# Nanobody mutations against a DUF1579 domain-containing protein

The target is a DUF1579 domain-containing protein from a Gemmatimonadota bacterium, and the sequence shown may be one domain of it. The binding site combines largely hydrophobic strand residues with neighboring loops. All structures and binding outcomes here are computed, with no affinity measurements behind them.

Target sequence: MAQDHGAMPDVSGEWEMSVEGGFGMLELTVDGYNISGFITLGDHGRLAVHSAKFDGHELYFEMSMEEVTLVFRGRVNGDEYVGEISGPHEMPNMVFTAKRTSR

Starting nanobody: QVQLQESGGGLVQAGGSLRLSCAASGYSISTFHMGWYRQAPGKEREFVAAIIGGDRIKYADSVKGRFTISRDNAKNTVYLQMNSLKPEDTAVYYCAAVPFSDLVTLYWGQGTQVTVSS

Folding the sequences together gives this model.
Amino acid sequence: MAQDHGAMPDVSGEWEMSVEGGFGMLELTVDGYNISGFITLGDHGRLAVHSAKFDGHELYFEMSMEEVTLVFRGRVNGDEYVGEISGPHEMPNMVFTAKRTSR
Amino acid sequence: QVQLQESGGGLVQAGGSLRLSCAASGYSISTFHMGWYRQAPGKEREFVAAIIGGDRIKYADSVKGRFTISRDNAKNTVYLQMNSLKPEDTAVYYCAAVPFSDLVTLYWGQGTQVTVSS
């Protein structure tokens, strides 16, 4: 796909995350429209993200472990990424912020 | 692993009050997001109230103003004060916990029955 990926903001890099009560790291790699990466939260180590999409404004991705899928959805503005985490109806959405610390 | 045990349920007349307790063991609740959910017969489990992080409290619209969630870290216990009870509050009430450091692992209590008669 040659459509505009060179003009889209690039979300690649390491992002320090702050989640209500906790801290983590999000690592993203962009290859065309494909976004891949890893998230580190707590004691679970470094887990792959999946279903990542970025439309130039909203960055969406999922992380799954066993039967739990967490959905991350938020808006990117430069080196700032702010949004909410939702899961399958167990807890209210949690707010996160992230700051890019390296590209 | 945290273990959760609810108590304080029972039969109460409409307009009455009950206080539910969720006693935790294994870990301190001060490092968990804590919440209450309920499930009426034939319905999906629904959110009631939560304490998220250190201090952010949320309620379902249907209970706001009538229910109060609180915690006592010294007793390792979370409470749900339920006032102005209605027949539609009839359900099994479940305590839930998620560690601050682990948004993936979810612990449930066994549930306590609340029945509100008219």

Numbering is sequential along each chain rather than by an antibody scheme. Initially, the binder's CDR3 meets target Val19, Gly21, Gly42, His44, Val68, Met91 and Met94. CDR1 and CDR2 reach target Glu20, while CDR2 and the framework pack against target Pro92. Each design mutates the parent sequence, meaning the best binder so far, and is compared with it.

## Leu106 to Ala

Leu106, in CDR3, has no steady contact with the target. With alanine, the design ranks about the same, and the parent is kept. Ala106 packs against target His89, to which binder Val104 gains a backbone hydrogen bond, but these contacts bring no net benefit.

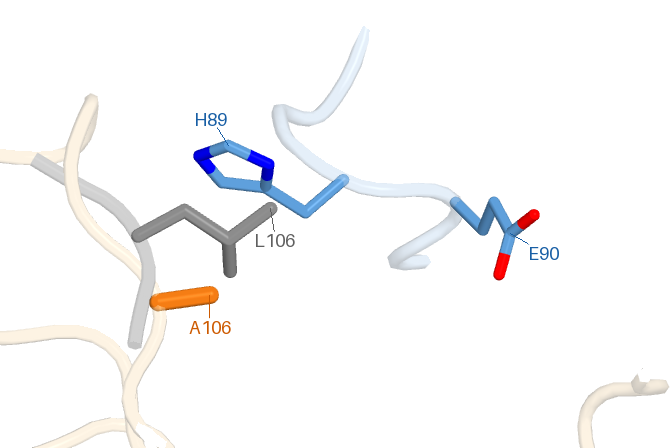
Leu106 to Ala near target His89 and Glu90, with the old side chain gray, the new one orange and target residues blue. Throughout, dashed lines are the polar contacts of just the one model drawn; the description keeps to bonds found in a majority of the models.

## Gly54 to Pro

Gly54, in CDR2, also lacks a steady target contact. Proline ranks higher and becomes part of the parent sequence. It only grazes target Glu20, so the gain may come from its ring restricting the backbone of a flexible loop.

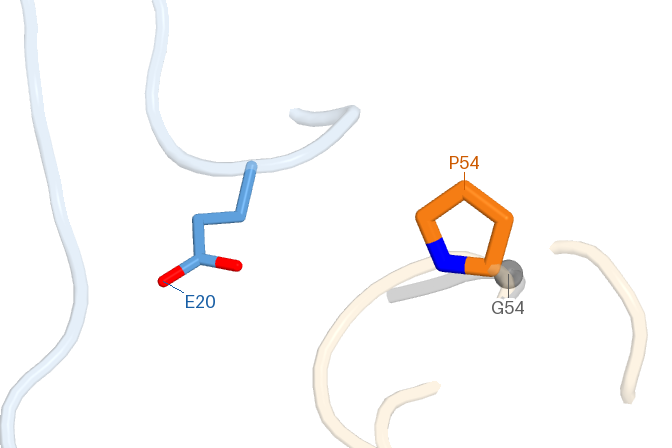
Gly54 to Pro beside target Glu20.

## Arg56 to Phe

Arg56, in CDR2, forms a salt bridge with target Glu20 and a hydrogen bond to the backbone of target Asn93. The mutant scores far below the parent and is discarded. No reliable binding pose emerges, probably because phenylalanine supplies neither the charge nor the hydrogen-bond donors for these links.

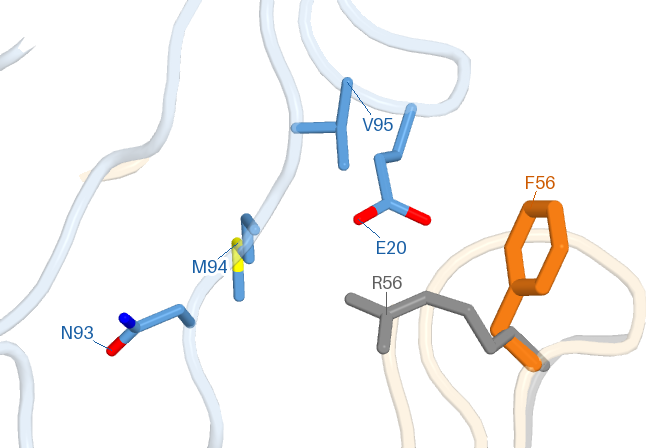
Arg56 to Phe, superimposed on the parent's pose, with target Glu20, Asn93, Met94 and Val95.

## Gly53 to Ala and Asp102 to Asn

Gly53, in CDR2, brushes target Glu20, while Asp102, in CDR3, packs against and hydrogen-bonds to target His44. Predicted affinity falls sharply, and neither mutation is retained. The complex cannot be modelled with confidence. The added methyl may crowd CDR2, or the lost charge may weaken the histidine interaction, but this design cannot separate the two.

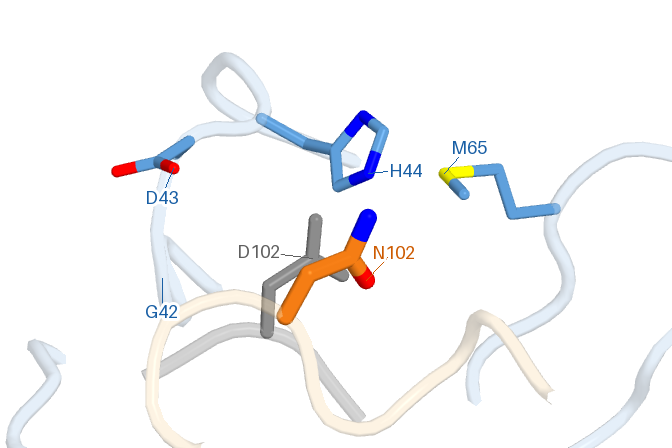
Asp102 to Asn with target Gly42, Asp43, His44 and Met65.

## Leu103 to Phe

Leu103, in CDR3, lies against hydrophobic target residues Val19, Leu70, Ile85 and Met94. The design ranks level with the parent, so leucine stays. Phenylalanine trades Ile85 for target Leu41 and adds a backbone hydrogen bond to target His89. However, binder Ser101 loses its backbone bond to target Gly42, and Asp102 stops packing on target His44. Gains and losses appear to cancel.

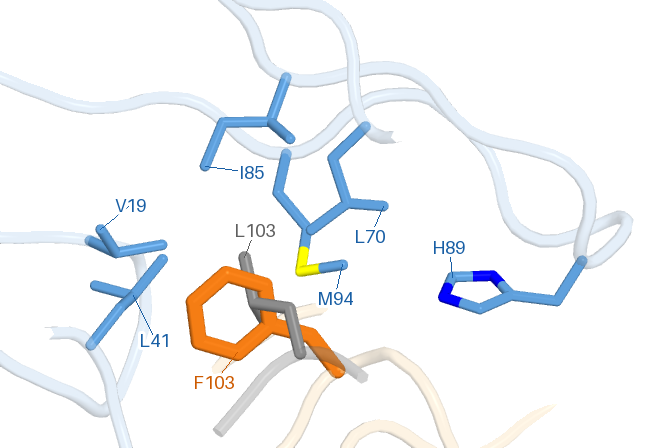
Leu103 to Phe among target Val19, Leu41, Leu70, Ile85, His89 and Met94.

## Phe100 to Leu

Phe100, in CDR3, rests on target Gly21. Leucine outperforms it in silico and is carried forward. The Gly21 contact persists, and binder Ser101 gains a hydrogen bond to the backbone of target Phe23. The smaller side chain may let the loop settle closer to this strand.

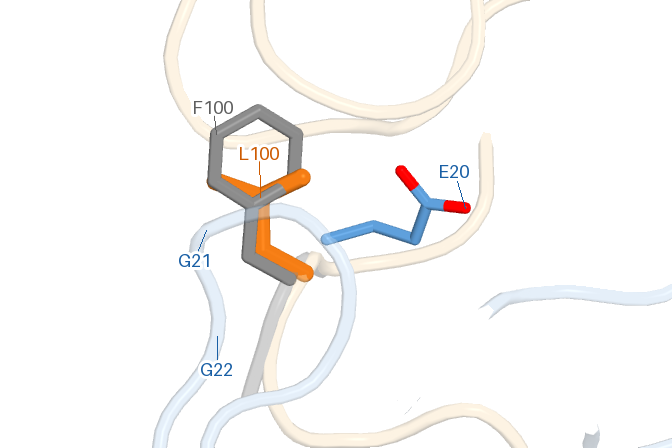
Phe100 to Leu against target Glu20, Gly21 and Gly22.

## Gly53 to Val

Gly53 makes only a glancing contact with target Glu20. The valine design ranks much lower and is dropped. It yields no dependable pose, suggesting that this position lacks room for a side chain or needs a backbone conformation that favors glycine.

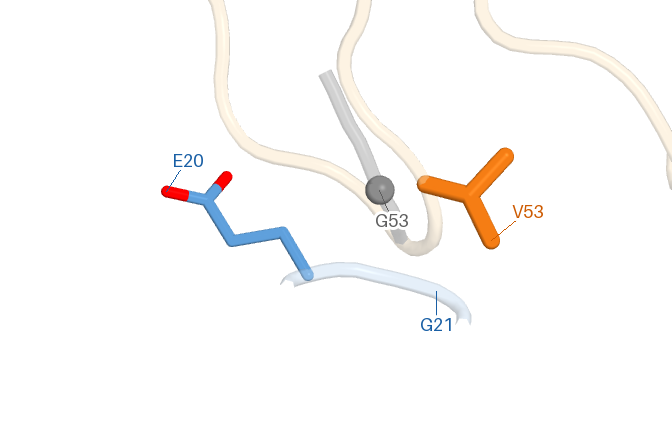
Gly53 to Val near target Glu20 and Gly21.

## Ser101 to Gln and Leu106 to Val

In CDR3, Ser101 hydrogen-bonds to the backbones of target Phe23 and Gly42, and Leu106 now packs on target His89. The double mutant underperforms badly in silico, leaving the parent unchanged. Gln101 keeps only the Gly42 bond. Val106 still meets His89, but framework Tyr37 loses a hydrogen bond to that residue's backbone. Serine's short reach probably suits Phe23 better, although either mutation could cause the decline.

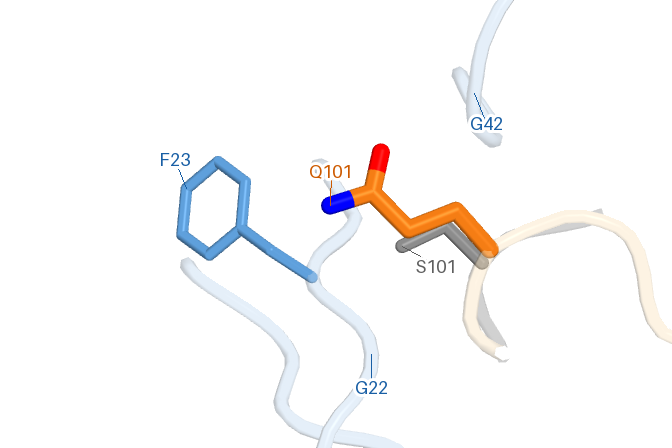
Ser101 to Gln with target Gly22, Phe23 and Gly42.

## Thr105 to Glu

Thr105, in CDR3, lightly touches target His44. Predicted affinity falls with glutamate, and threonine is kept. Glu105 packs against His44, while binder Ser101 loses its bond to target Phe23. The longer side chain may displace the loop.

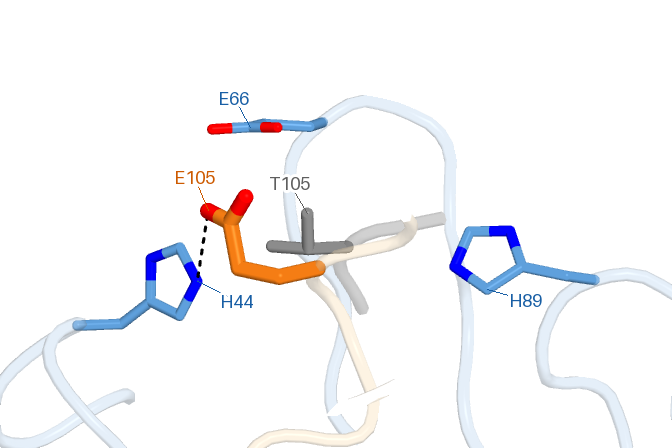
Thr105 to Glu with target His44, Glu66 and His89.

## Leu103 to Phe in the Leu100 background

In the current parent, Leu103 contacts target Val19, Leu70 and Met94. This time phenylalanine ranks far worse, and it is rejected. The ring packs only on target Val19 and Leu41, and the hydrogen bonds from binder Tyr37 to target His89 and binder Ser101 to target Phe23 disappear. The same mutation was neutral alongside Phe100, so the loop as arranged with Leu100 seems less able to accommodate it.

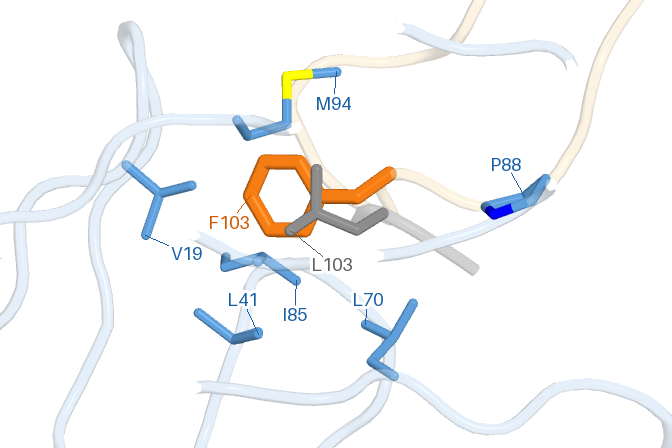
Leu103 to Phe among target Val19, Leu41, Leu70, Ile85, Pro88 and Met94.

## Gly53 to Gln

Glutamine replaces the glycine that skims target Glu20. The design scores well below the parent and is set aside. Again no convincing pose is found. With a polar, flexible residue faring like valine, the problem is probably having a side chain here at all.

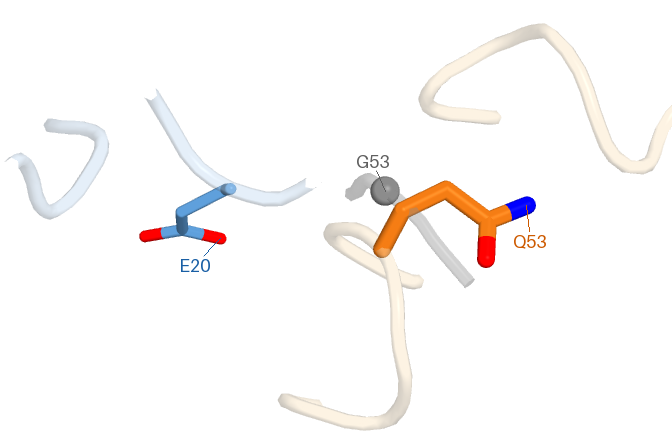
Gly53 to Gln beside target Glu20.

## Leu106 to Trp

Leu106 touches only His89 on the target. Predicted affinity rises with tryptophan, giving a new parent sequence. Trp106 spans target Pro88, His89 and Met91, and framework residues Tyr37 and Trp108 gain packing against His89. The broad indole ring likely helps by covering more of this loop.

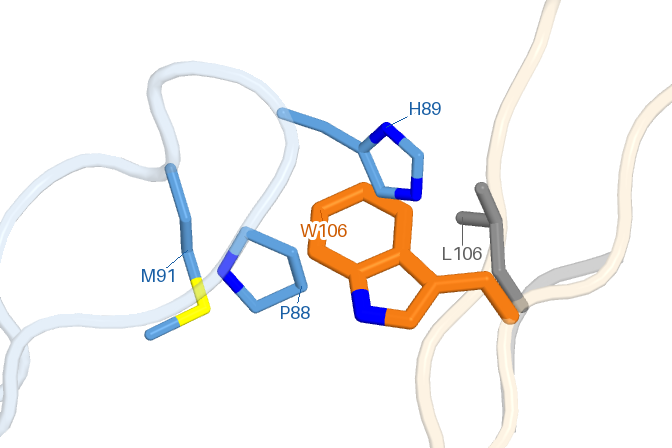
Leu106 to Trp against target Pro88, His89 and Met91.

## Val98 to Leu and Val104 to Ile

Within CDR3, Val98 now has no steady target contact, whereas Val104 packs on target Met65, Val68 and Leu70. The pair ranks better, and both mutations are adopted. Leu98 just reaches target Met91 and Met94, and Ile104 contacts target His44, Met63 and Val68. Binder Leu103 loses contact with target Leu70 and Ile85. Slightly larger aliphatic residues may fit the surface better, though neither can be credited alone.

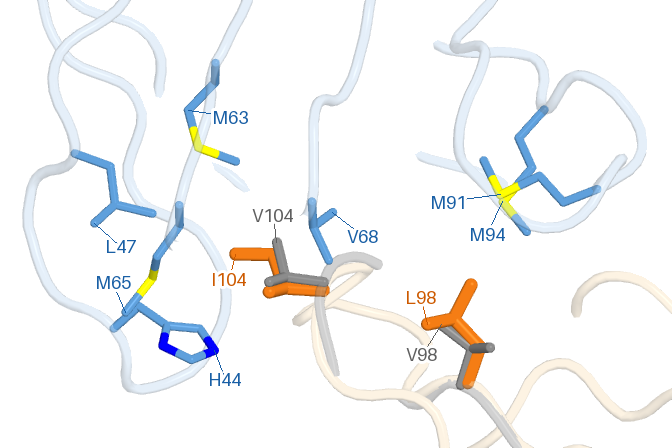
Val104 to Ile and Val98 to Leu with target His44, Leu47, Met63, Met65, Val68, Met91 and Met94.

## Thr105 to Leu

Thr105 remains in marginal contact with target His44. Leucine ranks lower and is not retained. It packs on His44, as glutamate did, and the contacts do not explain the decline. Since both charged and nonpolar replacements lose ground, threonine's compact, branched shape may suit the loop.

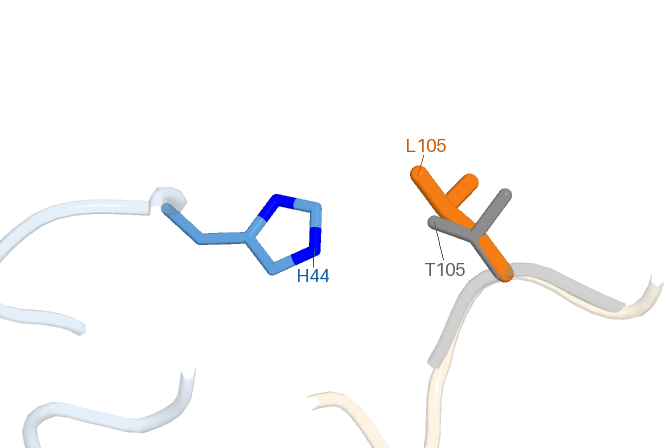
Thr105 to Leu beside target His44.

## Asp102 to Phe

Asp102 hydrogen-bonds to target His44. With phenylalanine, predicted affinity drops steeply, so aspartate stays. The mutant has no well-defined pose, plausibly because a bulky ring cannot replace the small carboxylate as a partner for the histidine.

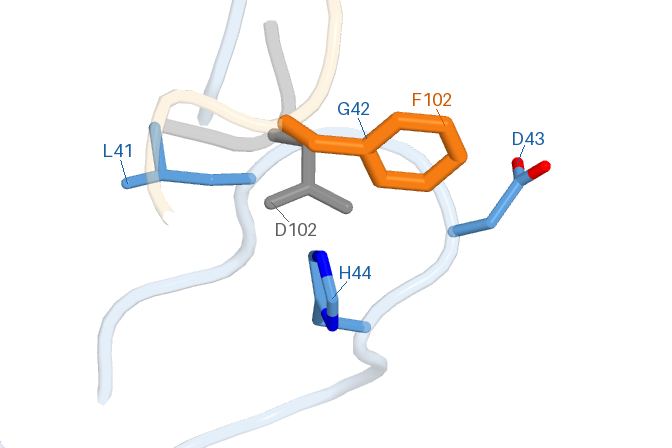
Asp102 to Phe with target Leu41, Gly42, Asp43 and His44.

## Trp106 to His

Trp106 covers target Pro88, His89 and Met91. Histidine scores far below it and is discarded. No trustworthy pose is obtained. The smaller, more polar ring may cover this loop poorly, though size alone is an incomplete explanation, since alanine was tolerated in the starting sequence.

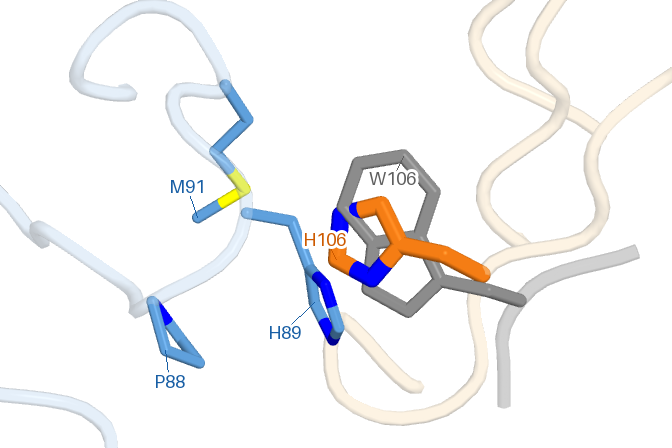
Trp106 to His against target Pro88, His89 and Met91.

## Arg56 to Lys and Leu103 to Tyr

Arg56 links to target Glu20 and the backbone of target Asn93, while Leu103 now packs only on target Val19. The combination ranks far lower, and the parent stands. Lys56 preserves the salt bridge but loses the Asn93 bond. Tyr103 hydrogen-bonds to the Val19 backbone and packs on target Val19, Leu70, Ile85 and Met94. Despite these added contacts, the missing arginine bond, the aromatic bulk or both may be costly.

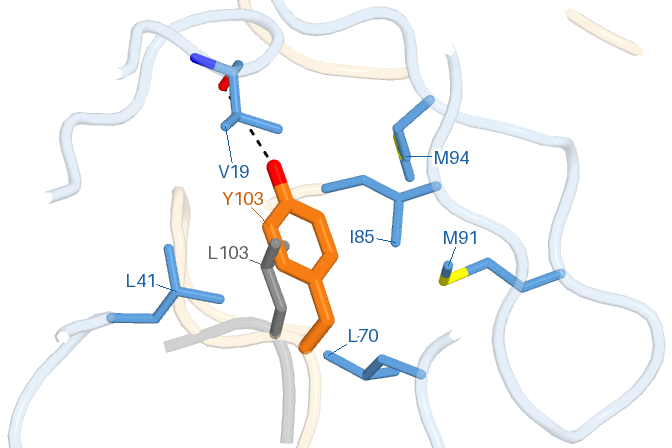
Leu103 to Tyr among target Val19, Leu41, Leu70, Ile85, Met91 and Met94.

## The resulting design

The best design carries Gly54 to Pro, Val98 to Leu, Phe100 to Leu, Val104 to Ile and Leu106 to Trp. It ranks far above the starting nanobody, and its interface is predicted with confidence.

Final sequence: QVQLQESGGGLVQAGGSLRLSCAASGYSISTFHMGWYRQAPGKEREFVAAIIGPDRIKYADSVKGRFTISRDNAKNTVYLQMNSLKPEDTAVYYCAALPLSDLITWYWGQGTQVTVSS

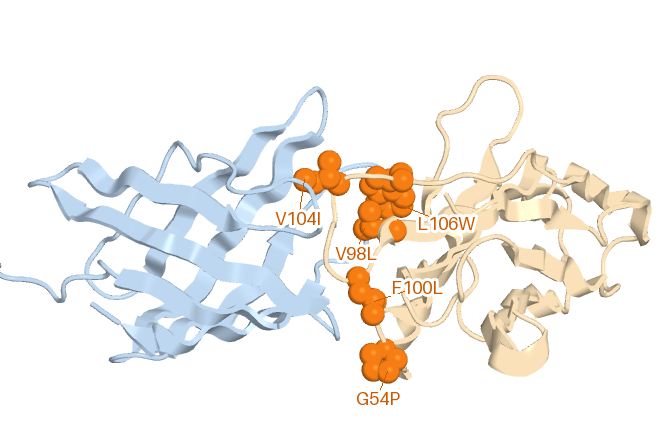
The final complex, with the target pale blue, the binder pale orange and side chains that differ from the start as orange spheres.

## What this target wants from a binder

The predictions favor three polar anchors on the binder: Arg56 for target Glu20 and Asn93, Ser101 for the backbones of target Phe23 and Gly42, and Asp102 for target His44. Serine's evidence is the least direct, since it was changed only in a pair. Binder His33, Phe47, Ile52 and Lys58, all untested, add packing around target Glu20, Pro92 and Met94.

In CDR3, the preferred hydrophobic residues are mostly aliphatic: Leu100 over target Gly21, Leu103 on target Val19, and Ile104, adopted together with Leu98, against target His44, Met63 and Val68. The exception is position 106, where tryptophan covers target Pro88, His89 and Met91, supported by binder Tyr37 and Trp108. In CDR2, glycine at 53 followed by proline at 54 is favored.

The models argue against side chains at binder position 53, phenylalanine at 56 or 102, aromatic residues at 103 once Leu100 is present, longer residues at 105 and histidine at 106. Added contacts alone do not reliably raise predicted affinity, especially when existing hydrogen bonds are lost.